The starting design is an 88-residue helical minibinder, modelled against a nucleotidyltransferase domain-containing protein from Desulfobotulus. The structures and outcomes described here are computed, and none has been checked by experiment.

Target sequence: MEGDRAFGLPDGVLAKIIEAVFACEGVRELLLFGSRAKGNFRTGSDIDLALVGEGLTLKDLNRIRVRLDDLCLPYTIDLVDYGNIQDLRVKAHIDRKGIVLASRNEKKAVPFCQ

Starting binder: QEELRSLRAQFAALSRYADERRAYMSGPELSIAANYFDRLYRQLSRLAREGPSPEVRALRRAAALAMIRFLDRFERERREREERERQQ

This is the structural model for those sequences.
Amino acid sequence: MEGDRAFGLPDGVLAKIIEAVFACEGVRELLLFGSRAKGNFRTGSDIDLALVGEGLTLKDLNRIRVRLDDLCLPYTIDLVDYGNIQDLRVKAHIDRKGIVLASRNEKKAVPFCQ
Amino acid sequence: QEELRSLRAQFAALSRYADERRAYMSGPELSIAANYFDRLYRQLSRLAREGPSPEVRALRRAAALAMIRFLDRFERERREREERERQQ
Repeated sequence: MEGDRAFGLPDGVLAKIIEAVFACEGVRELLLFGSRAKGNFRTGSDIDLALVGEGLTLKDLNRIRVRLDDLCLPYTIDLVDYGNIQDLRVKAHIDRKGIVLASRNEKKAVPFCQ
Repeated sequence: QEELRSLRAQFAALSRYADERRAYMSGPELSIAANYFDRLYRQLSRLAREGPSPEVRALRRAAALAMIRFLDRFERERREREERERQQ
């Protein structure tokens, strides 16, 4: 993932995160938000992630949390379900500055064609 | 330190309550309990940002696992009750 370094992460970290998240079949998209998406992160900043998908349950969310914790990365990973965000400031930030890290349907990536 | 001790006590109390009431919880009671586990997880995540702590990380993971087991148990017990009622 060439984007890892843009977010201050070692190579391969995002790939591991994406794999753990997409093991949950209900996840359609994974977004990065927070300081790493804004570019004002520090060493040790959280990795803030939002899940997009229909029918995601609290059990799904917690299964993903456990998988992410099992990666034993030296980062605190915060995970939110986009469809259940209560804090409108957080939702607005994700809408404005969120960066799509991955989508389940790889075939949806459209080549640049003029 | 005081906050971690408090969160650990809250986790233990909630886990004990959920074990004792698993077959009798109503939908609203389930929602309240699930929200409490989620709240504990988020408070532990905030505490983890204040510095590395294996104990905080372990308790946070335990909270997530407890929620999974609680919801699995509730769903199984509800399904079994509905099946018994269908066969009367």

The binder lays its second and third helices against a site built mostly from one target helix. From helix 3, A64, L65, M67, I68 and L71 cover the target's L58, K59, N62, R63 and V66. Salt bridges flank this patch: binder R60 and R61 meet target D69 and D70, while binder D72 and E75 meet target K59, with D72 also reaching R63. From helix 2, D38 and Y41 share the target's R65, and R49 reaches target D46, T76 and D78.

Each mutant is compared with the parent, meaning the best design up to that point.

## Position 12

With A to E at position 12, the binder's predicted hold on the target stays about the same. This helix 1 position makes no lasting contact as either residue. Binder R42 now lies near the like-charged target R65, at no evident cost. The parent stays.

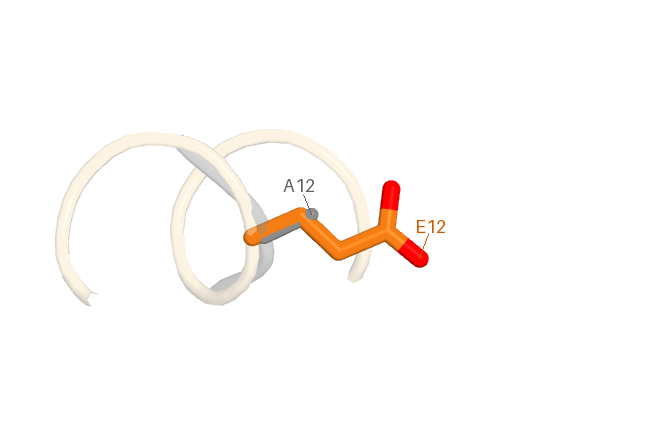
A to E at position 12, with no target residue near enough to draw; close-ups show old side chains in gray, new ones in orange and target residues in blue. Throughout, dashed lines are the polar contacts of just the one model drawn; the text goes by what most predictions agree on, which may be fewer bonds.

## Positions 34, 41 and 42

Changing A to G at position 34, Y to L at 41 and R to W at 42 greatly weakens predicted binding. In the parent, A34 grazes target L58, Y41 rests against target R65, and R42 only brushes that arginine. The mutant cannot be placed reliably, and no single change can be blamed. All three are dropped.

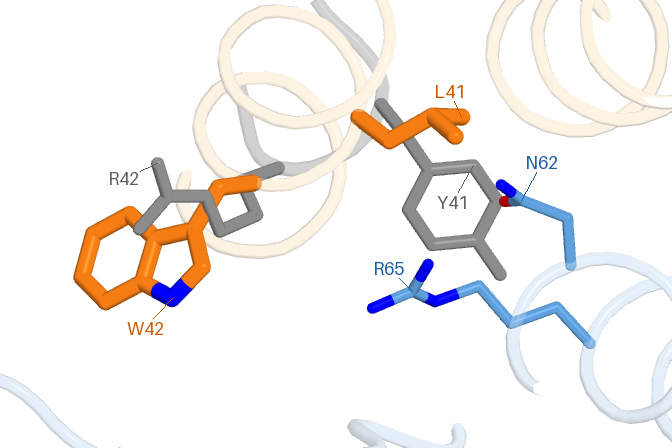
Y to L at position 41 and R to W at 42, with target N62 and R65.

## Position 41

Take Y to F at position 41 alone. It is predicted to hurt binding badly. Phenylalanine keeps the ring that lies against target R65 and lacks only the hydroxyl, yet the model no longer settles on a complex. The contacts don't explain so large an effect, and the starting pose may simply be easy to upset. The tyrosine stays.

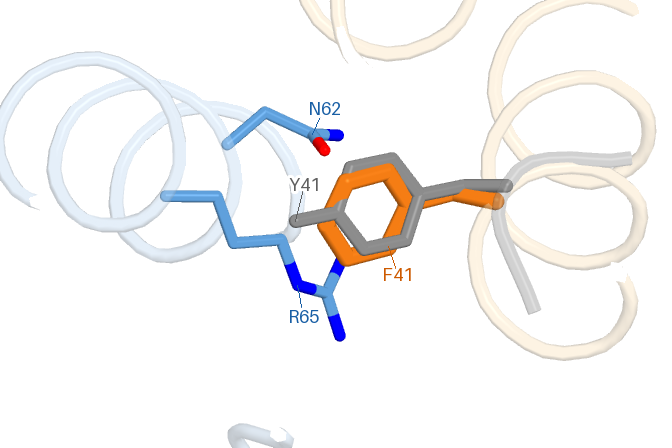
Y to F at position 41, with target N62 and R65.

## Positions 41, 61 and 71

For Y to Q at position 41, R to H at 61 and L to G at 71, the model expects binding to fall steeply. The changes replace the side chains that meet target R65, D70 and K59, respectively, and no dependable pose remains. Any of them could contribute, and none is kept.

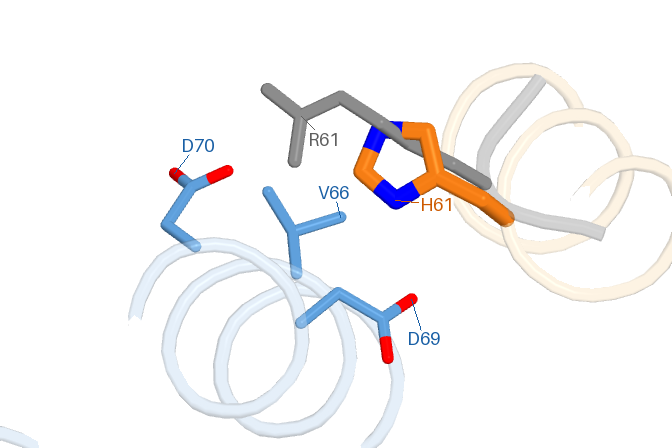
R to H at position 61, with target V66, D69 and D70.

## Position 60

Given S in place of R at position 60, the binder is expected to bind much worse. R60 forms a salt bridge with target D69, which a short, neutral serine cannot reproduce. Losing that pair plausibly explains why the placement becomes uncertain. The parent stands.

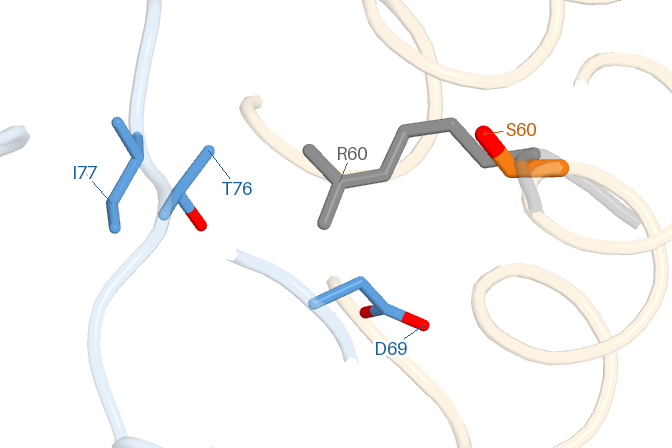
R to S at position 60, with target D69, T76 and I77.

## Position 34

With A to W at position 34, the modelled hold loosens. Alanine only skims target L58, so one might expect room for more contact, but the mutant has no trustworthy pose. The indole may be too bulky for this edge of the interface, and alanine is retained.

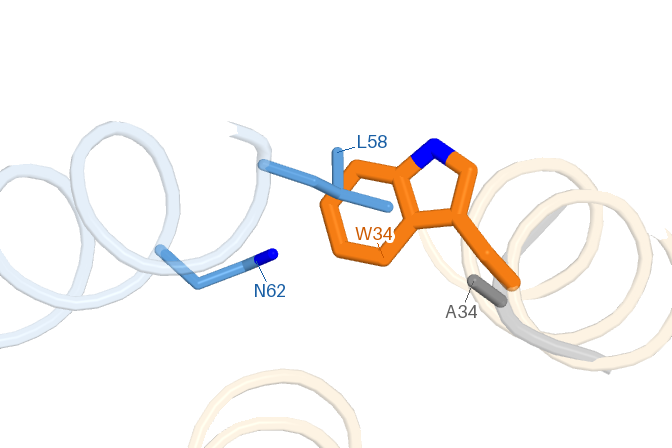
A to W at position 34, laid onto the parent's pose, with target L58 and N62.

## Position 71

The predicted consequence of L to Q at position 71 is weaker binding. Leucine leans on target K59, whose long hydrocarbon stem can serve as a nonpolar surface. A polar amide probably suits that surface less well, and the model cannot dock the mutant convincingly. Leucine stays.

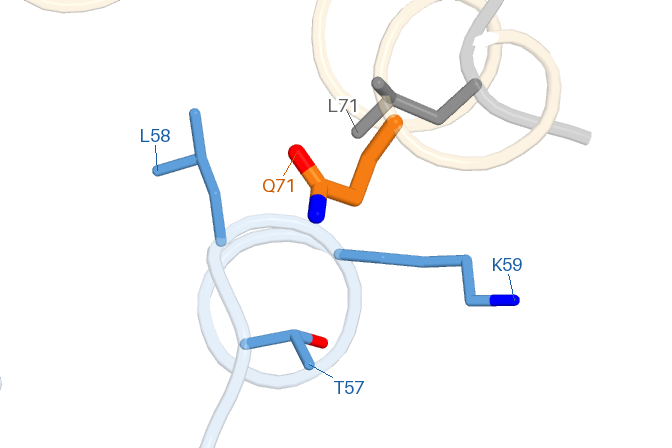
L to Q at position 71, with target T57, L58 and K59.

## Position 61

Consider R to V at position 61. It is expected to damage binding severely. Valine has neither the charge nor the reach to pair with target D70, and it is a poorer helix former. Either could account for the loss of a well-defined complex. The change is discarded.

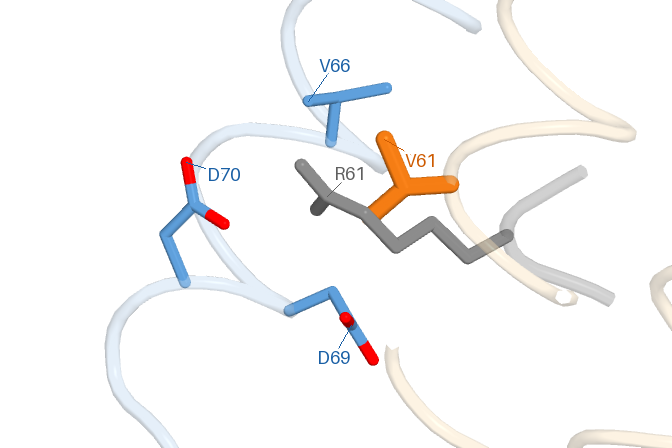
R to V at position 61, with target V66, D69 and D70.

## Positions 41, 60 and 65

For Y to H at position 41, R to K at 60 and L to Q at 65, the model expects a large drop in binding. The parent's residues contact target R65, D69 and V66, respectively, while the mutant's placement is unresolved. Lysine preserves the charge at 60, but with two other changes present we cannot tell whether it would suffice. The parent is unchanged.

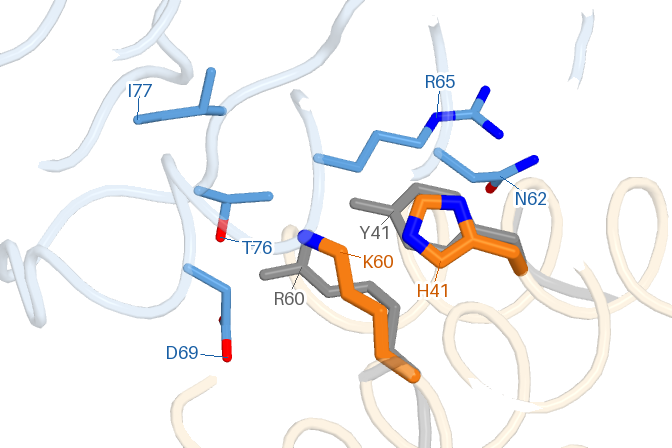
R to K at position 60 and Y to H at 41, laid onto the parent's pose, with target N62, R65, D69, T76 and I77.

## Position 60 again

If the binder is given R to H at position 60, it is predicted to bind far worse. Histidine is shorter than arginine and mostly uncharged at neutral pH, making it a poor partner for target D69. As with serine, no credible pose emerges, which suggests that this parent depends on the salt bridge. R60 stays.

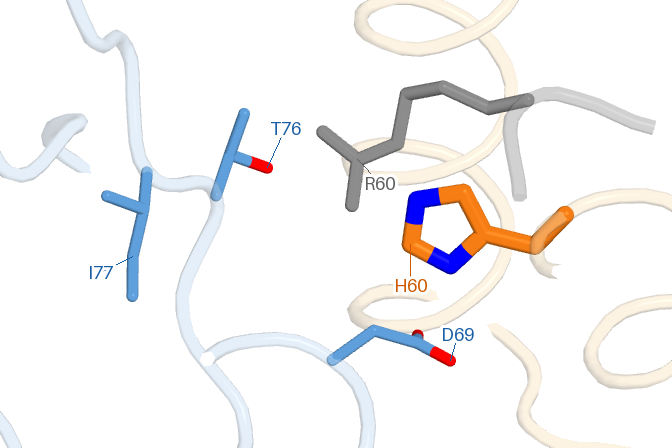
R to H at position 60, with target D69, T76 and I77.

## Positions 30, 63 and 87

With L to A at position 30, A to V at 63 and Q to G at 87, the predicted hold tightens greatly. None of these binder positions touches the target consistently, before or after, so the contacts offer no explanation. An effect on how the binder's own helices fit together is possible, though no change can be singled out. This mutant becomes the parent.

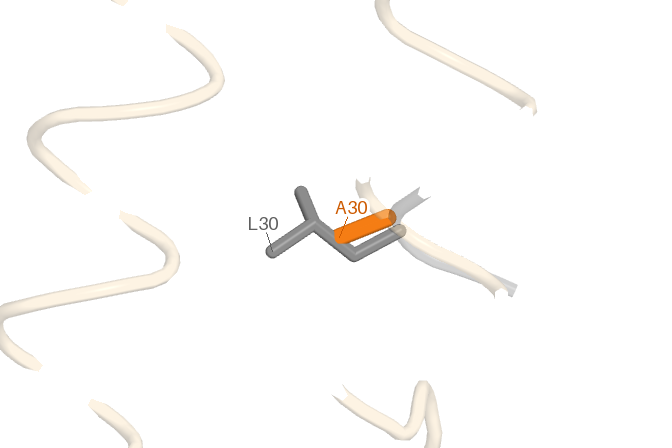
L to A at position 30, with no target residue near enough to draw.

## Position 64

Changing A to V at position 64 sharply weakens computed binding. In the new parent, A64 sits snugly against target N62, and the two share a hydrogen bond involving the backbone. Valine branches right next to the main chain and may crowd this close approach. The mutant finds no convincing pose, so alanine stays.

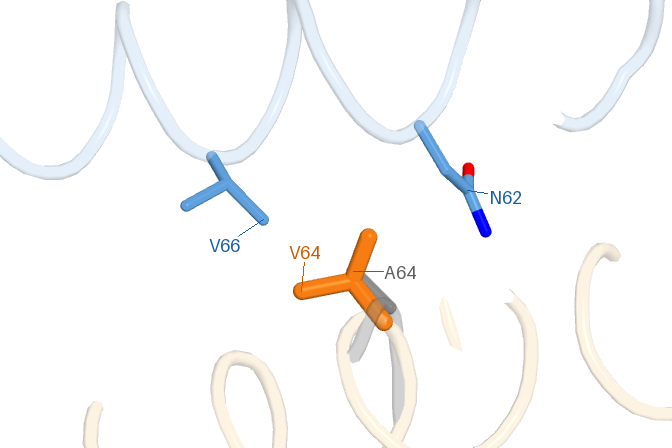
A to V at position 64, laid onto the parent's pose, with target N62 and V66.

## Position 75

Now take E to I at position 75. It is predicted to hurt binding. Glutamate forms a salt bridge with target K59, whereas isoleucine hardly reaches it. This position seems to serve the lysine's charged tip, where a nonpolar group has little to offer. E75 is retained.

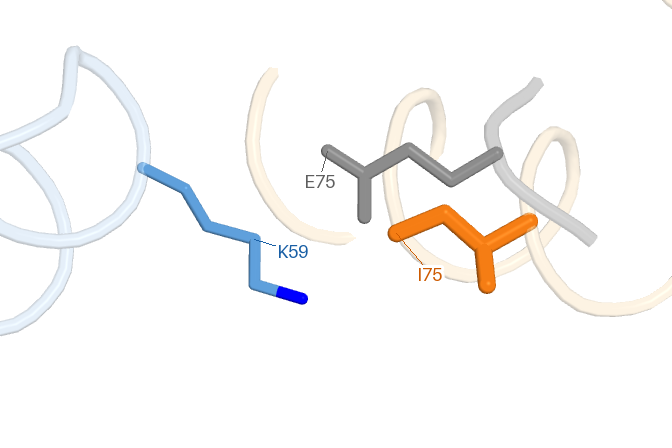
E to I at position 75, with target K59.

## Position 38

For D to E at position 38, the model expects binding to rise. The salt bridge to target R65 persists, while this residue's contact with target L58 goes. Elsewhere, binder R57 and R60 gain hydrogen bonds to the backbone of target L73 and I77, respectively, and binder I68 leaves target K59. The extra methylene may let the binder settle differently without breaking the charge pair. E38 is carried forward.

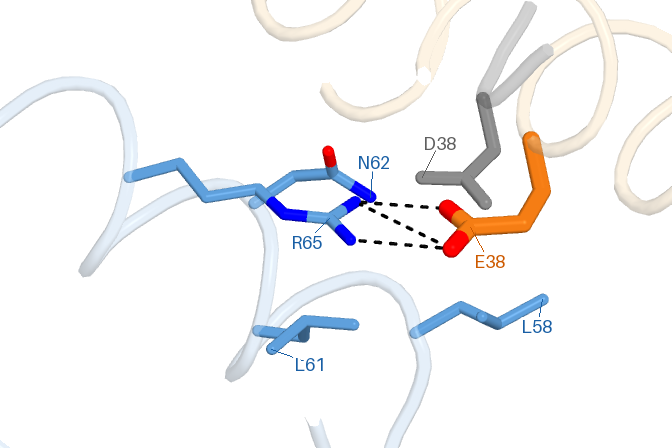
D to E at position 38, with target L58, L61, N62 and R65.

## Position 67

Given T in place of M at position 67, the binder is predicted to bind better. Threonine lies against target L58 and N62 just as methionine does, and binder L71 now reaches L58 too. The smaller side chain perhaps makes room for that leucine. T67 joins the parent.

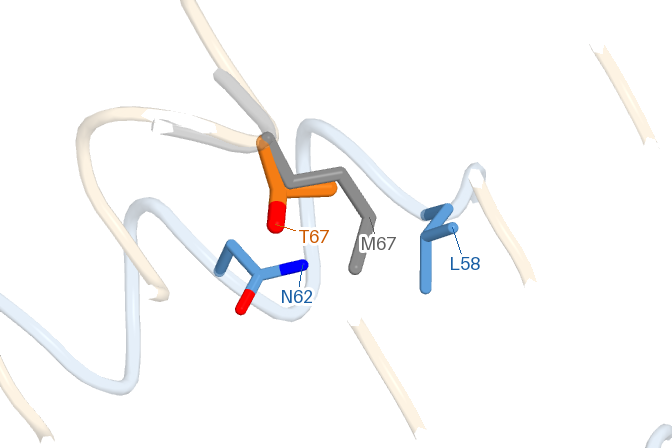
M to T at position 67, with target L58 and N62.

## Positions 45, 64 and 72

With S to T at position 45, A to P at 64 and D to S at 72, the predicted hold is about the same. T45 makes fuller contact with target D78 than serine does, and binder R49 now rests against D78 as well. P64 keeps target N62 and adds target R65; like alanine, proline is compact and lacks valine's fork. S72 gives up the salt bridges to target K59 and R63. Gains and losses may cancel, and the parent stays.

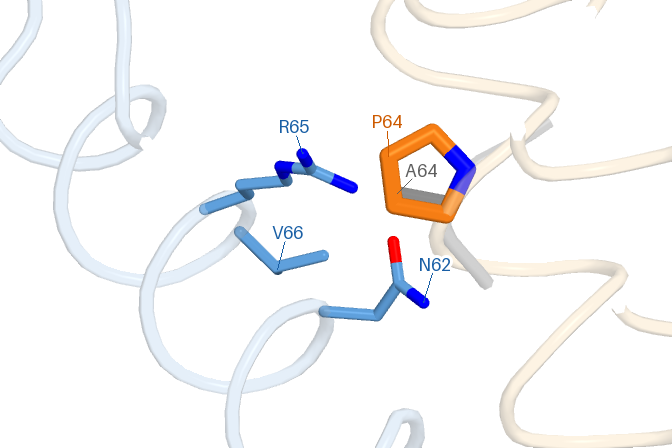
A to P at position 64, with target N62, R65 and V66.

## Positions 41, 57 and 71

The modelled consequence of Y to A at position 41, R to K at 57 and L to I at 71 is essentially preserved binding. A41 scarcely touches target R65, so the tyrosine is dispensable in this setting, despite the starting design's sensitivity there. K57 maintains the salt bridge that R57 by now makes to target D69, and I71 still covers target L58 and K59.

Binder S45 gains a hydrogen bond and R60 a salt bridge to target D78. Against that, binder T67 loses target L58 and D72 loses target R63. The changes are not adopted.

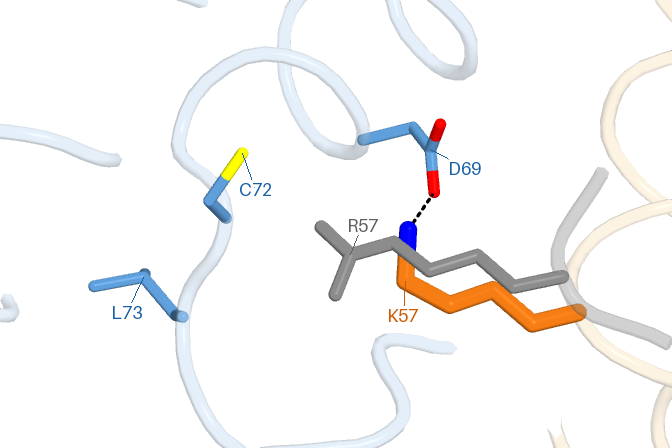
R to K at position 57, with target D69, C72 and L73.

## Position 71 again

Consider L to F at position 71. It makes little difference to predicted binding. The ring covers target L58 and K59 as leucine does, while binder T67 loses L58 and binder R60 gains a salt bridge to target D78. Set beside isoleucine and glutamine, this suggests that nonpolar character matters more here than exact shape. The parent keeps leucine.

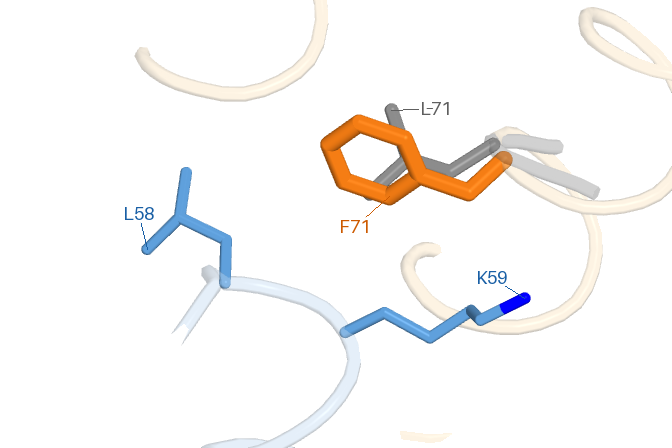
L to F at position 71, with target L58 and K59.

## Positions 49, 64 and 68

For R to E at position 49, A to S at 64 and I to V at 68, the model expects binding to hold roughly level. E49 trades salt bridges to target D46 and D78 for like-charge proximity, which should be unfavorable. The small S64 stays against target N62 and hydrogen bonds to it. V68 keeps target N62 and R63 and adds K59, while binder L71 loses target L58. Either the new contacts compensate or position 49 contributes little. The parent stays.

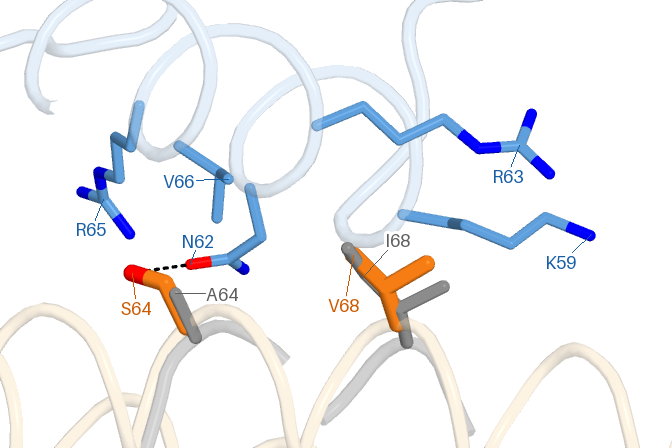
I to V at position 68 and A to S at 64, with target K59, N62, R63, R65 and V66.

## What the target favors

The best design carries L to A at position 30, D to E at 38, A to V at 63, M to T at 67 and Q to G at 87. It is predicted to bind far better than the start, with a confidently modelled interface.

Final binder: QEELRSLRAQFAALSRYADERRAYMSGPEASIAANYFERLYRQLSRLAREGPSPEVRALRRAVALATIRFLDRFERERREREERERGQ

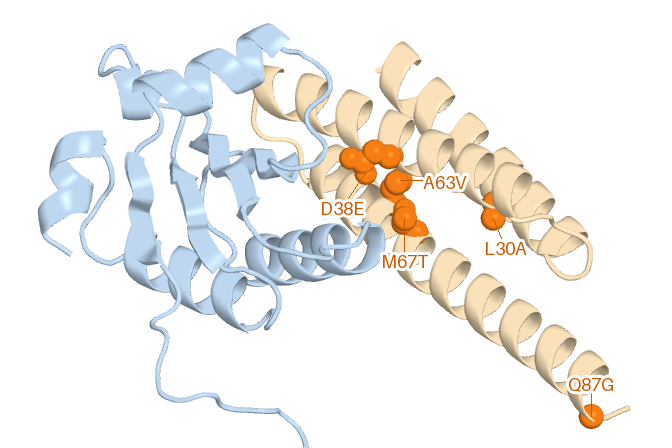
The final complex, with the target in pale blue, the binder in pale orange and side chains that differ from the start as orange spheres.

The predictions favor a closely fitting, largely nonpolar face on helix 3, with binder positions 64, 65, 67, 68 and 71 covering target L58, K59, N62, R63 and V66. Position 64 suits a compact residue such as alanine, threonine beats methionine at 67, and 71 accepts leucine, isoleucine or phenylalanine.

Around that face, they favor complementary charges: glutamate at binder position 38 for target R65, glutamate at 75 for target K59, and basic residues at 57 and 61 for target D69 and D70. R60 is worth keeping, since the starting design depends on it, although it has no steady contact in the final model. Binder Y41, R49 and D72 also meet the target, but each can be replaced in later, combined mutants without a net predicted loss.

The changes to avoid are valine at 64, tryptophan at 34, glutamine at 71, loss of charge at 60, 61 or 75 and, in the starting design, phenylalanine at 41. Positions away from the interface also deserve attention, because the large predicted gain comes from a set of changes with no steady target contact.